The target is phosphoribosylaminoimidazole-succinocarboxamide synthase from Thermoproteota.

Target sequence: MGLKLIYEGKSKLVYDVGGDELILEFKDDVTAMDGLYKSSVVGKGVLNARVSAYLFELVERAGVRTHYLSYDGGRRLLVRKLSMIPLEVIVRNYAYGSLLKRMPLYKQLQKLEPPIIEFHYKDDSLHDPLIIAEDALAVGLLTKEELNHIIKTTLKINEVLSNVFKERGLKLVDMKVEFGRAKDGELLLADEITGDSFRVLDGNGDHLDKEVFRKTKDVNLMIKAYVKLCKALGLDVSDVVSG

Starting minibinder: MMTLDELIERLYRRFPRLRDGPDGEEFREVMRRYFFRERNAYRDLVRFLRRRGVDVDEFIIFVMLMRRLRPHLRR

Predicted structure:
């Protein structure tokens, strides 16, 4: 095979296929607490690739430009090569997680209207610290035009995903997105849209995302939650769960 | 956008074993189901390829490259 592995992360392998494309291969590995808790469960990679492909296609139909090109039906996506911006962009519809720790006046699952957008600088040794938008401008990570576009696009993605989840009885709590620049300078939504990158609750208030693993350290409970997420979205899970 | 028939013709050129087998009708049906994302289609395709001795990764990556749809949809 003429594939060149160029990066192995916690959740994905990245291959150069010799053009303007990359293959993202989703791993079965799961980590929490900066890698302190590590495990693996068969099917995770397939479910994440499938959810991510579906949600990229969904936001593209709504006018959001993304790196997504195709899905193999298993655990691989074909995506455009981008110069990745080292920022995590988080949008929050309800107060949860690290937000509660840094601002204790929020109540758990307090609805946030309008949603809150925050930025984190991607650096493993610094544990992806929160930054303000002015930091990104001052150091030259983003232009003002790019910052405004990212905020607007993130709010659009949040609206689209919140609505599709709501139609299925689910509540989108928050999500993380990432952007990259194409060769022509166009900003594209990149990375993934999965239960590793968002938090979503069912009608009983149960998580259908990686928070299950963060709380229980039980990959079998987590994969059951990911299966439930895929089923709620109308996605096939029969290749992951027998019969 | 590439049609199923165009994709199959490219697959026959790249993987000629698939054209000349007694399973020609099965291959076309498996590919049709995969192309239209029917239930279990990926798993059935992988099983078919393994039975025919076709390198699954090589086949699937070739299909992904042939089916890259998003650049055409942005126009």
């Amino acid at each position: 095979m003429g594939l060149k592995l160029i990066y192995e992360g916690k959740s994905k392998l990245v291959y150069d296929v010799g053009g303007d494309e990359l293959i993202l291969e989703f791993k079965d590995d799961v980590t929490a607490m900066d890698g302190l808790y590590k495990s693996s469960v068969v099917g995770k990679g397939v479910l994440n690739a499938r959810v991510s492909a579906y949600l990229f296609e969904l936001v593209e139909r709504a006018g959001v430009r993304t790196h997504y090109l195709s899905y193999d039906g298993g655990r691989r996506l074909l995506v455009r090569k981008l110069s990745m911006i080292p920022l995590e962009v988080i949008v929050r519809n309800y107060a949860y997680g690290s937000l509660l720790k840094r601002m204790p006046l929020y109540k758990q699952l307090q609805k946030l209207e309008p949603p809150i957008i925050e930025f984190h600088y991607k650096d493993d040794s610094l544990h992806d610290p929160l930054i303000i938008a002015e930091d990104a401008l001052a150091v030259g990570l983003l232009t003002k035009e790019e910052l405004n576009h990212i905020i607007k696009t993130t709010l659009k993605i949040n609206e689209v995903l919140s609505n599709v989840f709501k139609e299925r009885g689910l509540k989108l709590v928050d999500m993380k997105v990432e952007f990259g620049r194409a060769k022509d300078g166009e900003l594209l939504l990149a990375d993934e849209i999965t239960g590793d990158s968002f938090r979503v609750l069912d009608g009983n208030g149960d998580h259908l995302d990686k928070e299950v693993f963060r709380k229980t350290k039980d990959v079998n409970l987590m994969i059951k939650a990911y299966v439930k997420l895929c089923k709620a979205l109308g996605l096939d899970v029969s290749d992951v769960v027998s019969g | 956008m590439m049609t199923l028939d165009e994709l199959i013709e490219r697959l026959y050129r790249r993987f000629p074993r698939l054209r000349d087998g007694p399973d020609g009708e099965e291959f076309r049906e498996v590919m049709r189901r995969y192309f239209f994302r029917e239930r279990n289609a990926y798993r059935d395709l992988v099983r078919f390829l393994r039975r025919r001795g076709v390198d699954v990764d090589e086949f699937i990556i070739f299909v992904m490259l042939m089916r890259r749809l998003r650049p055409h949809l942005r126009r």

Every structure and effect described here comes from computer prediction, not from measurement.

Round 1 swaps Y34V and M64T into the binder. Y34, in helix 2, lies against target D72 and hydrogen bonds to its backbone, while M64, in helix 4, contacts target D72, R76, L77 and L78 and makes a backbone hydrogen bond to S70. The variant ranks far worse, with no reliable binding mode. Both replacements are short and beta-branched, so they probably fall short of those surfaces.

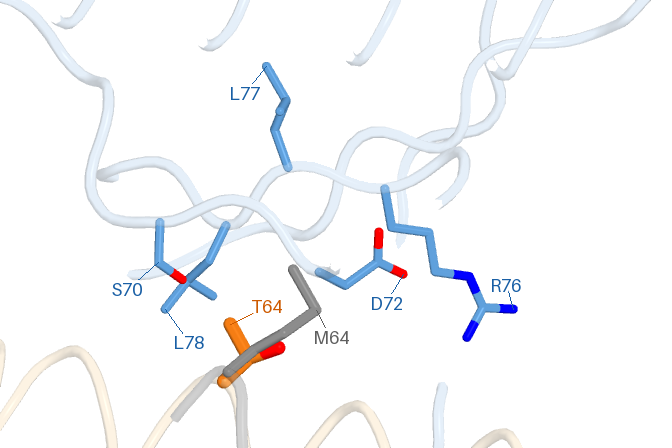
M64T near target S70, D72 and R76 to L78, with the old side chain gray, the new one orange and target residues blue. In every panel, a dashed line is a polar contact in that particular model; the discussion ignores those that don't recur across predictions.

Round 2 puts I60F, I61F and M64F into helix 4, where I60 touches target D72, I61 touches target L3 and I23, and M64 has the contacts just described. This is a far poorer predicted binder. No convincing complex forms, perhaps because so many rigid rings crowd the helix face.

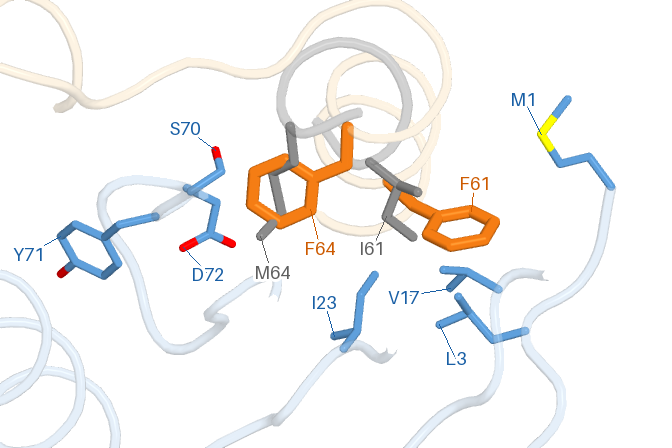
M64F and I61F with target residues including L3, I23, S70 and D72.

Round 3 tries D57E and I61E. Binder D57 forms a salt bridge with target R76, and I61 rests on target L3 and I23. The pair is predicted to be strongly deleterious, leaving the docking uncertain. D57E keeps its charge, so I suspect the carboxylate placed against hydrophobic side chains at 61.

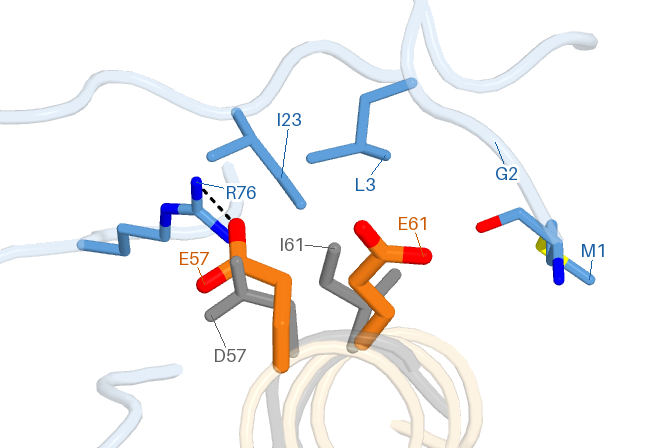
I61E and D57E beside target M1 to L3, I23 and R76.

Round 4 combines N40P, I61E and M64F. Besides the helix 4 positions already seen, this alters loop residue N40, which hydrogen bonds to target S238 and, through its backbone, to D236. It ranks far worse, again without a dependable placement. Any of the swaps could be responsible.

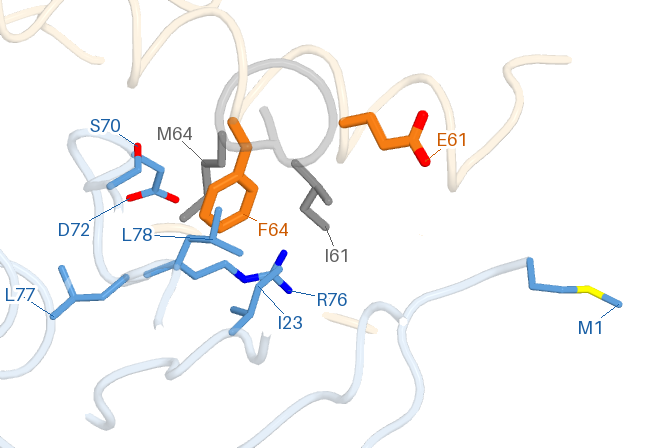
M64F and I61E with target residues including I23, S70, R76 and L78.

Round 5 pairs N40P with R14E, replacing the hydrogen bonding asparagine and a helix 1 arginine that has no lasting target contact. The result ranks worse. Neither new residue engages the target, and binder M64 loses its bond to target S70, though binder R39 now leans on target D236. Proline has neither a backbone NH nor a polar side chain, which plausibly explains the loss.

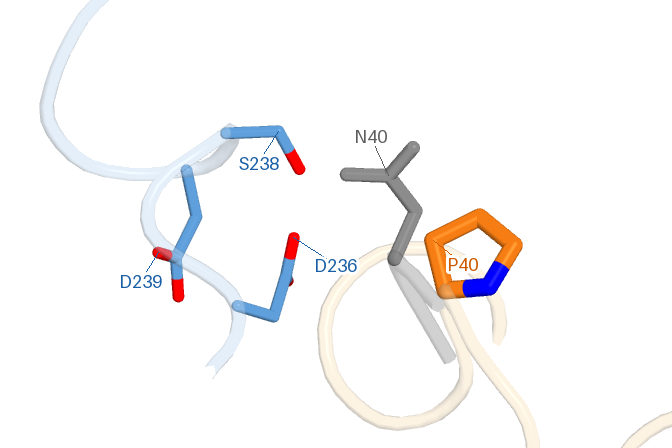
N40P beside target D236, S238 and D239.

Round 6 makes Y34R, Y42L and R74W. Binder Y34 and helix 3 residue Y42 both lie on the target's D72 to G74 loop, and binder R74 only grazes target R65. The predicted effect is severely deleterious, and no trustworthy complex emerges. Removing both rings from that loop is a likely cause.

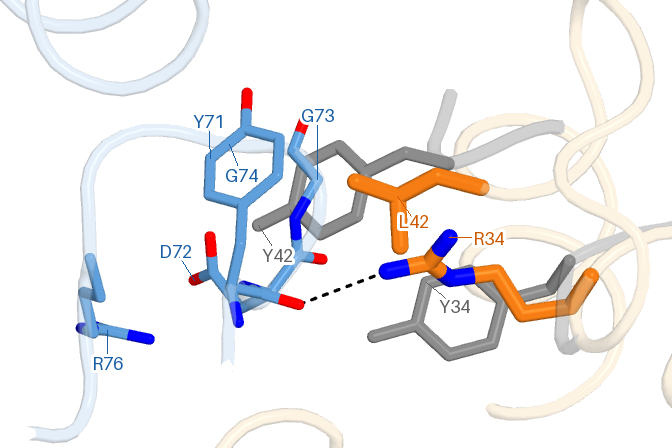
Y42L and Y34R around target Y71 to G74 and R76.

Round 7 tests R39P with M64F. Loop residue R39 just brushes target D236 and S238, whereas M64 sits against the target's S70 to L78 stretch. This one is a poorer predicted binder. P39 makes no persistent contact, and although F64 also reaches target I23 and Y71, the binder shifts. Its L65 leaves target L78, and its R70 loses target Y68 and a salt bridge to E60. The ring seems to gain local packing at its neighbors' expense.

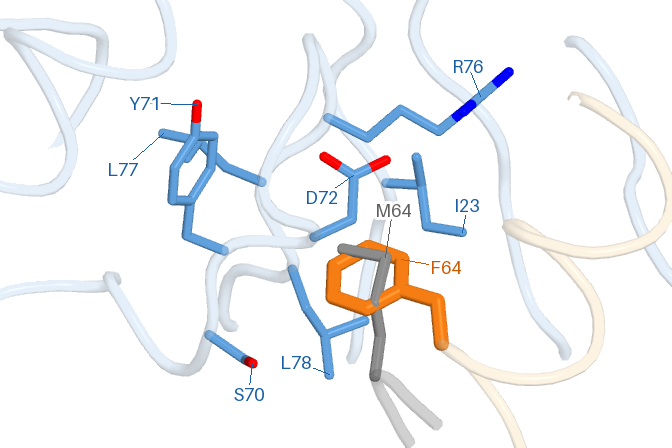
M64F among target I23, S70 to D72 and R76 to L78.

Round 8 takes R39P, at that lightly touching position, together with L69Y, at a binder loop residue with no regular target contact. The design ranks better and becomes the incumbent, carrying both swaps forward. P39 still only skims target D236 and S238, Y69 has no settled partner, and binder L65 picks up target M1. The contacts hardly explain the gain, though proline may stiffen the loop. In hindsight, M64F looks like the problem in round 7.

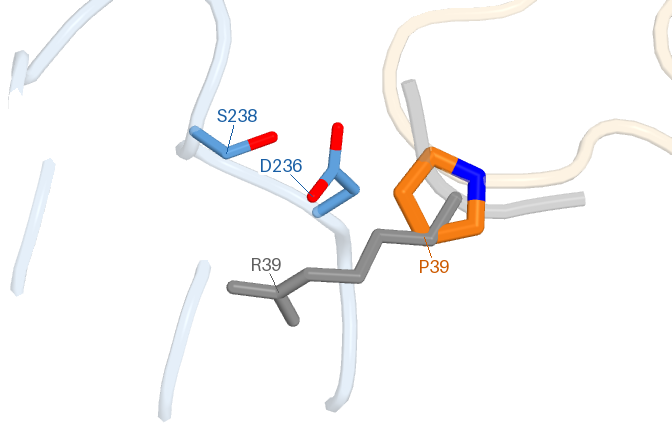
R39P next to target D236 and S238.

Round 9 introduces Y42F and L65R. Binder Y42 covers target D72, G73 and G74, and L65, in helix 4, touches target M1, E21 and L78. The combination is predicted to be beneficial, so it is the new incumbent. F42 keeps the same packing without the hydroxyl, while R65 forms a salt bridge with target E21 and hydrogen bonds to the backbone of V17 and G18. Nearby packing adjusts, and binder N40 loses its bond to target S238. Arginine probably suits this site because it can satisfy both a carboxylate and backbone carbonyls, though its effect is not isolated.

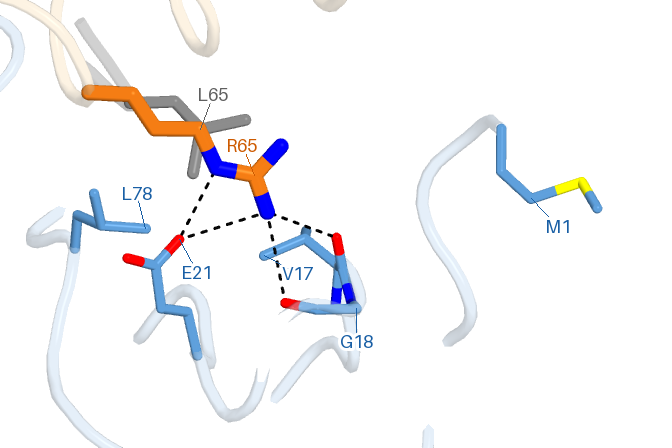
L65R with target M1, V17, G18, E21 and L78.

Round 10 brings M2I, E58A and I61L. In the incumbent, binder M2 and E58 have no consistent target contact, and I61 touches target L3. This is a better predicted binder, and all three swaps stay. I2 and A58 remain unengaged, L61 rests on target V17 instead, and binder Y69 loses a hydrogen bond it has acquired to the backbone of target E57. Leucine may fit better, and both it and alanine favor helices, but the credit cannot be divided.

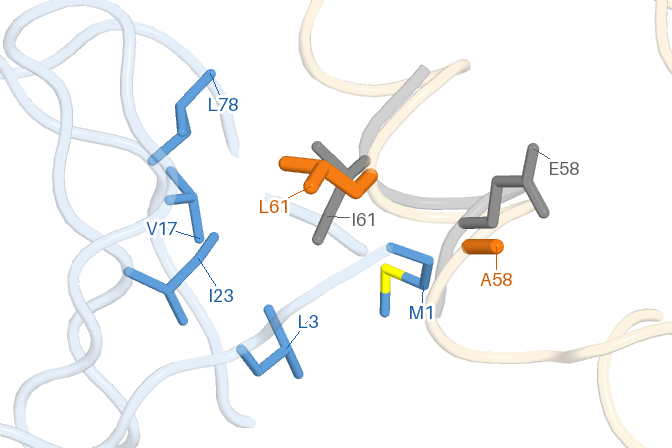
I61L and E58A near target M1, L3, V17, I23 and L78.

Round 11 swaps in F42E and P71L. Binder F42 spans target D72 to G74, and loop residue P71 sits against target E60. The variant ranks far worse than the incumbent. E42 touches only target G73, L71 has no firm contact, and binder D57 leaves target L3. Glutamate likely covers the glycines poorly and may be repelled by target D72.

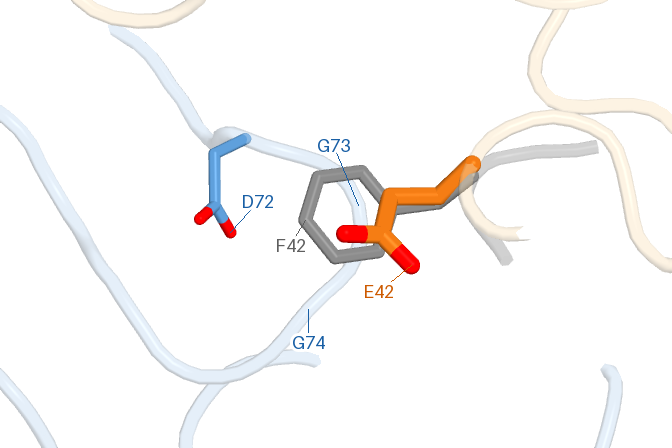
F42E facing target D72, G73 and G74.

Round 12 tries P39H and R65L. Binder P39 now leans on target D236, and R65 holds target E21 and the V17 and G18 backbone. Together the swaps are predicted to be strongly deleterious. H39 gains hydrogen bonds to target D236 and S238, but L65 merely contacts target L78. Losing the arginine's polar network is the likelier cause, which fits round 9, although losing the proline could contribute.

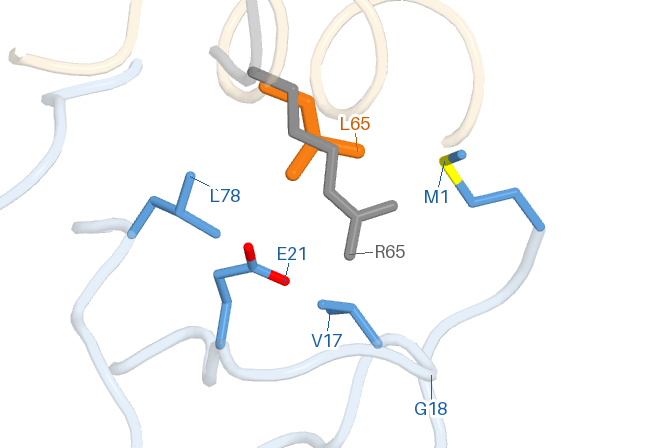
R65L with target M1, V17, G18, E21 and L78.

Round 13 makes R37K and A58L, replacing a loop arginine that pairs with target E57 and an alanine that is out of contact. The predicted effect is neutral, and the incumbent stays. K37 does not keep the salt bridge, and L58 only grazes target M1 and G2. That bridge may be worth little, unless the leucine offsets its loss.

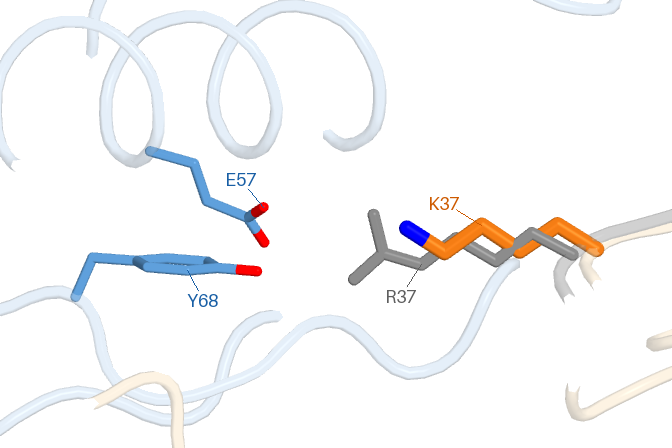
R37K near target E57 and Y68.

Round 14 tests L61R and R68L. Binder L61 rests on target V17, while loop residue R68 forms a salt bridge with target E21 and touches target L69. The design ranks worse and docks differently. R61 hydrogen bonds to the backbone of target V17 and also lies against G18 and E21, but L68 holds nothing. An arginine at 61 apparently cannot make up for the one lost at 68, and it may compete with binder R65.

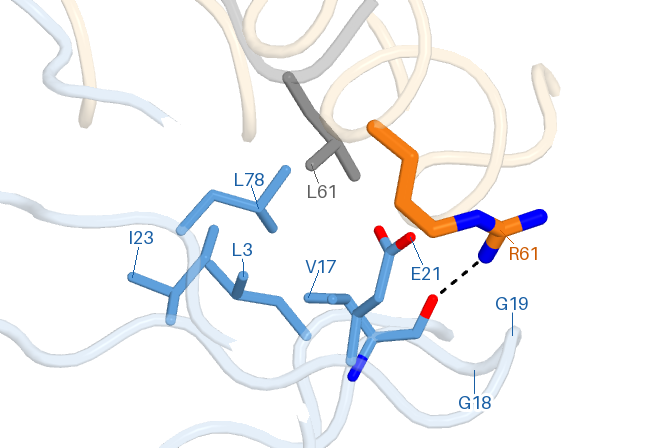
L61R with target residues including V17, G18, E21 and I23.

Round 15 combines N40P, F42Y and A58E. In the incumbent, N40 again hydrogen bonds to target S238, F42 covers the target's D72 to G74 loop, and A58 touches nothing. The outcome is a poorer predicted binder. Y42 keeps the packing and adds a hydrogen bond to target D72, and binder H72 reaches target E60 and R65, but P40 and E58 are unengaged. N40P is a suspect, as in round 5, though the other swaps also undo parts of earlier gains.

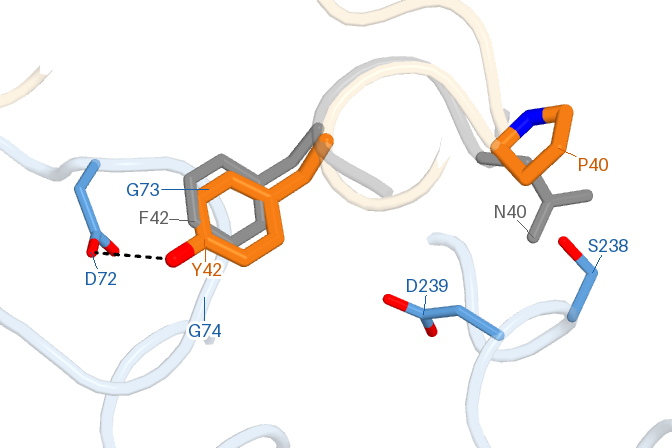
F42Y and N40P with target D72 to G74, S238 and D239.

Round 16 makes Y34V and F42V, replacing the ring that packs and hydrogen bonds at target D72 and the ring that spans D72 to G74. It ranks far worse. V34 loses touch with the target and V42 reaches only G73, although binder M64 gains target R76. Valine is probably too small to cover this loop.

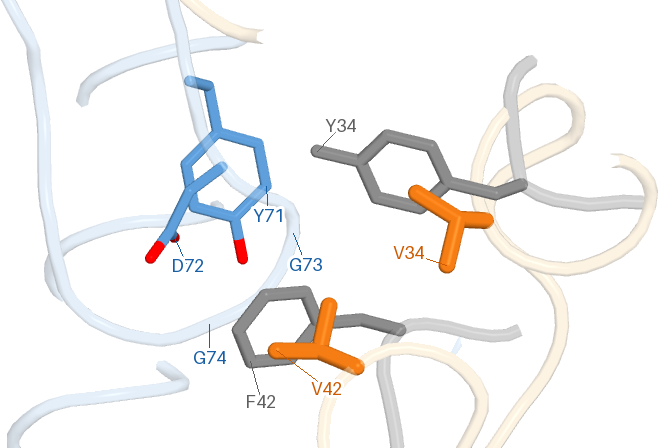
F42V and Y34V around target Y71 to G74.

The best design is the round 10 incumbent, which carries M2I, R39P, Y42F, E58A, I61L, L65R and L69Y. It ranks far better than the start, with a confidently predicted interface.

Final sequence: MITLDELIERLYRRFPRLRDGPDGEEFREVMRRYFFREPNAFRDLVRFLRRRGVDVDAFILFVMRMRRYRPHLRR

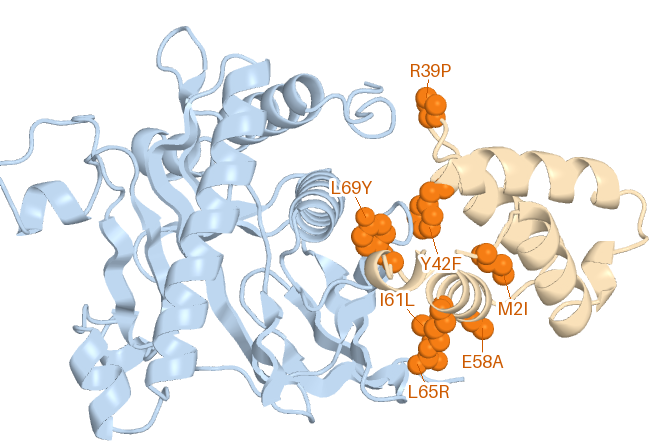
The final complex, with the target pale blue, the binder pale orange and side chains that differ from the start as orange spheres.

For this target, the predictions favor aromatic rings over the D72 to G74 loop, with tyrosine at binder position 34 and phenylalanine at 42. On helix 4 they favor aliphatic residues at 60 and 61, and a flexible methionine at 64 that fits against target I23, S70 to D72, L77 and L78. They also favor arginines at binder 65 and 68 around target E21, with R65 reaching the V17 and G18 backbone too.

Around that core, binder P39 and N40 meet target D236 and S238, and binder D57 pairs with target R76. In the final model, binder Y69 lies on target E57, E60 and Y68 and bonds backbone to backbone with target L69, while binder P71 touches target E60. Binder R37 appears more negotiable.

The predictions disfavor small or charged replacements at 34 and 42, proline at 40, charge or a ring at 61, threonine or phenylalanine at 64, and leucine at 65 or 68. Every one of these swaps is tested alongside others, so the evidence for any single position is an inference.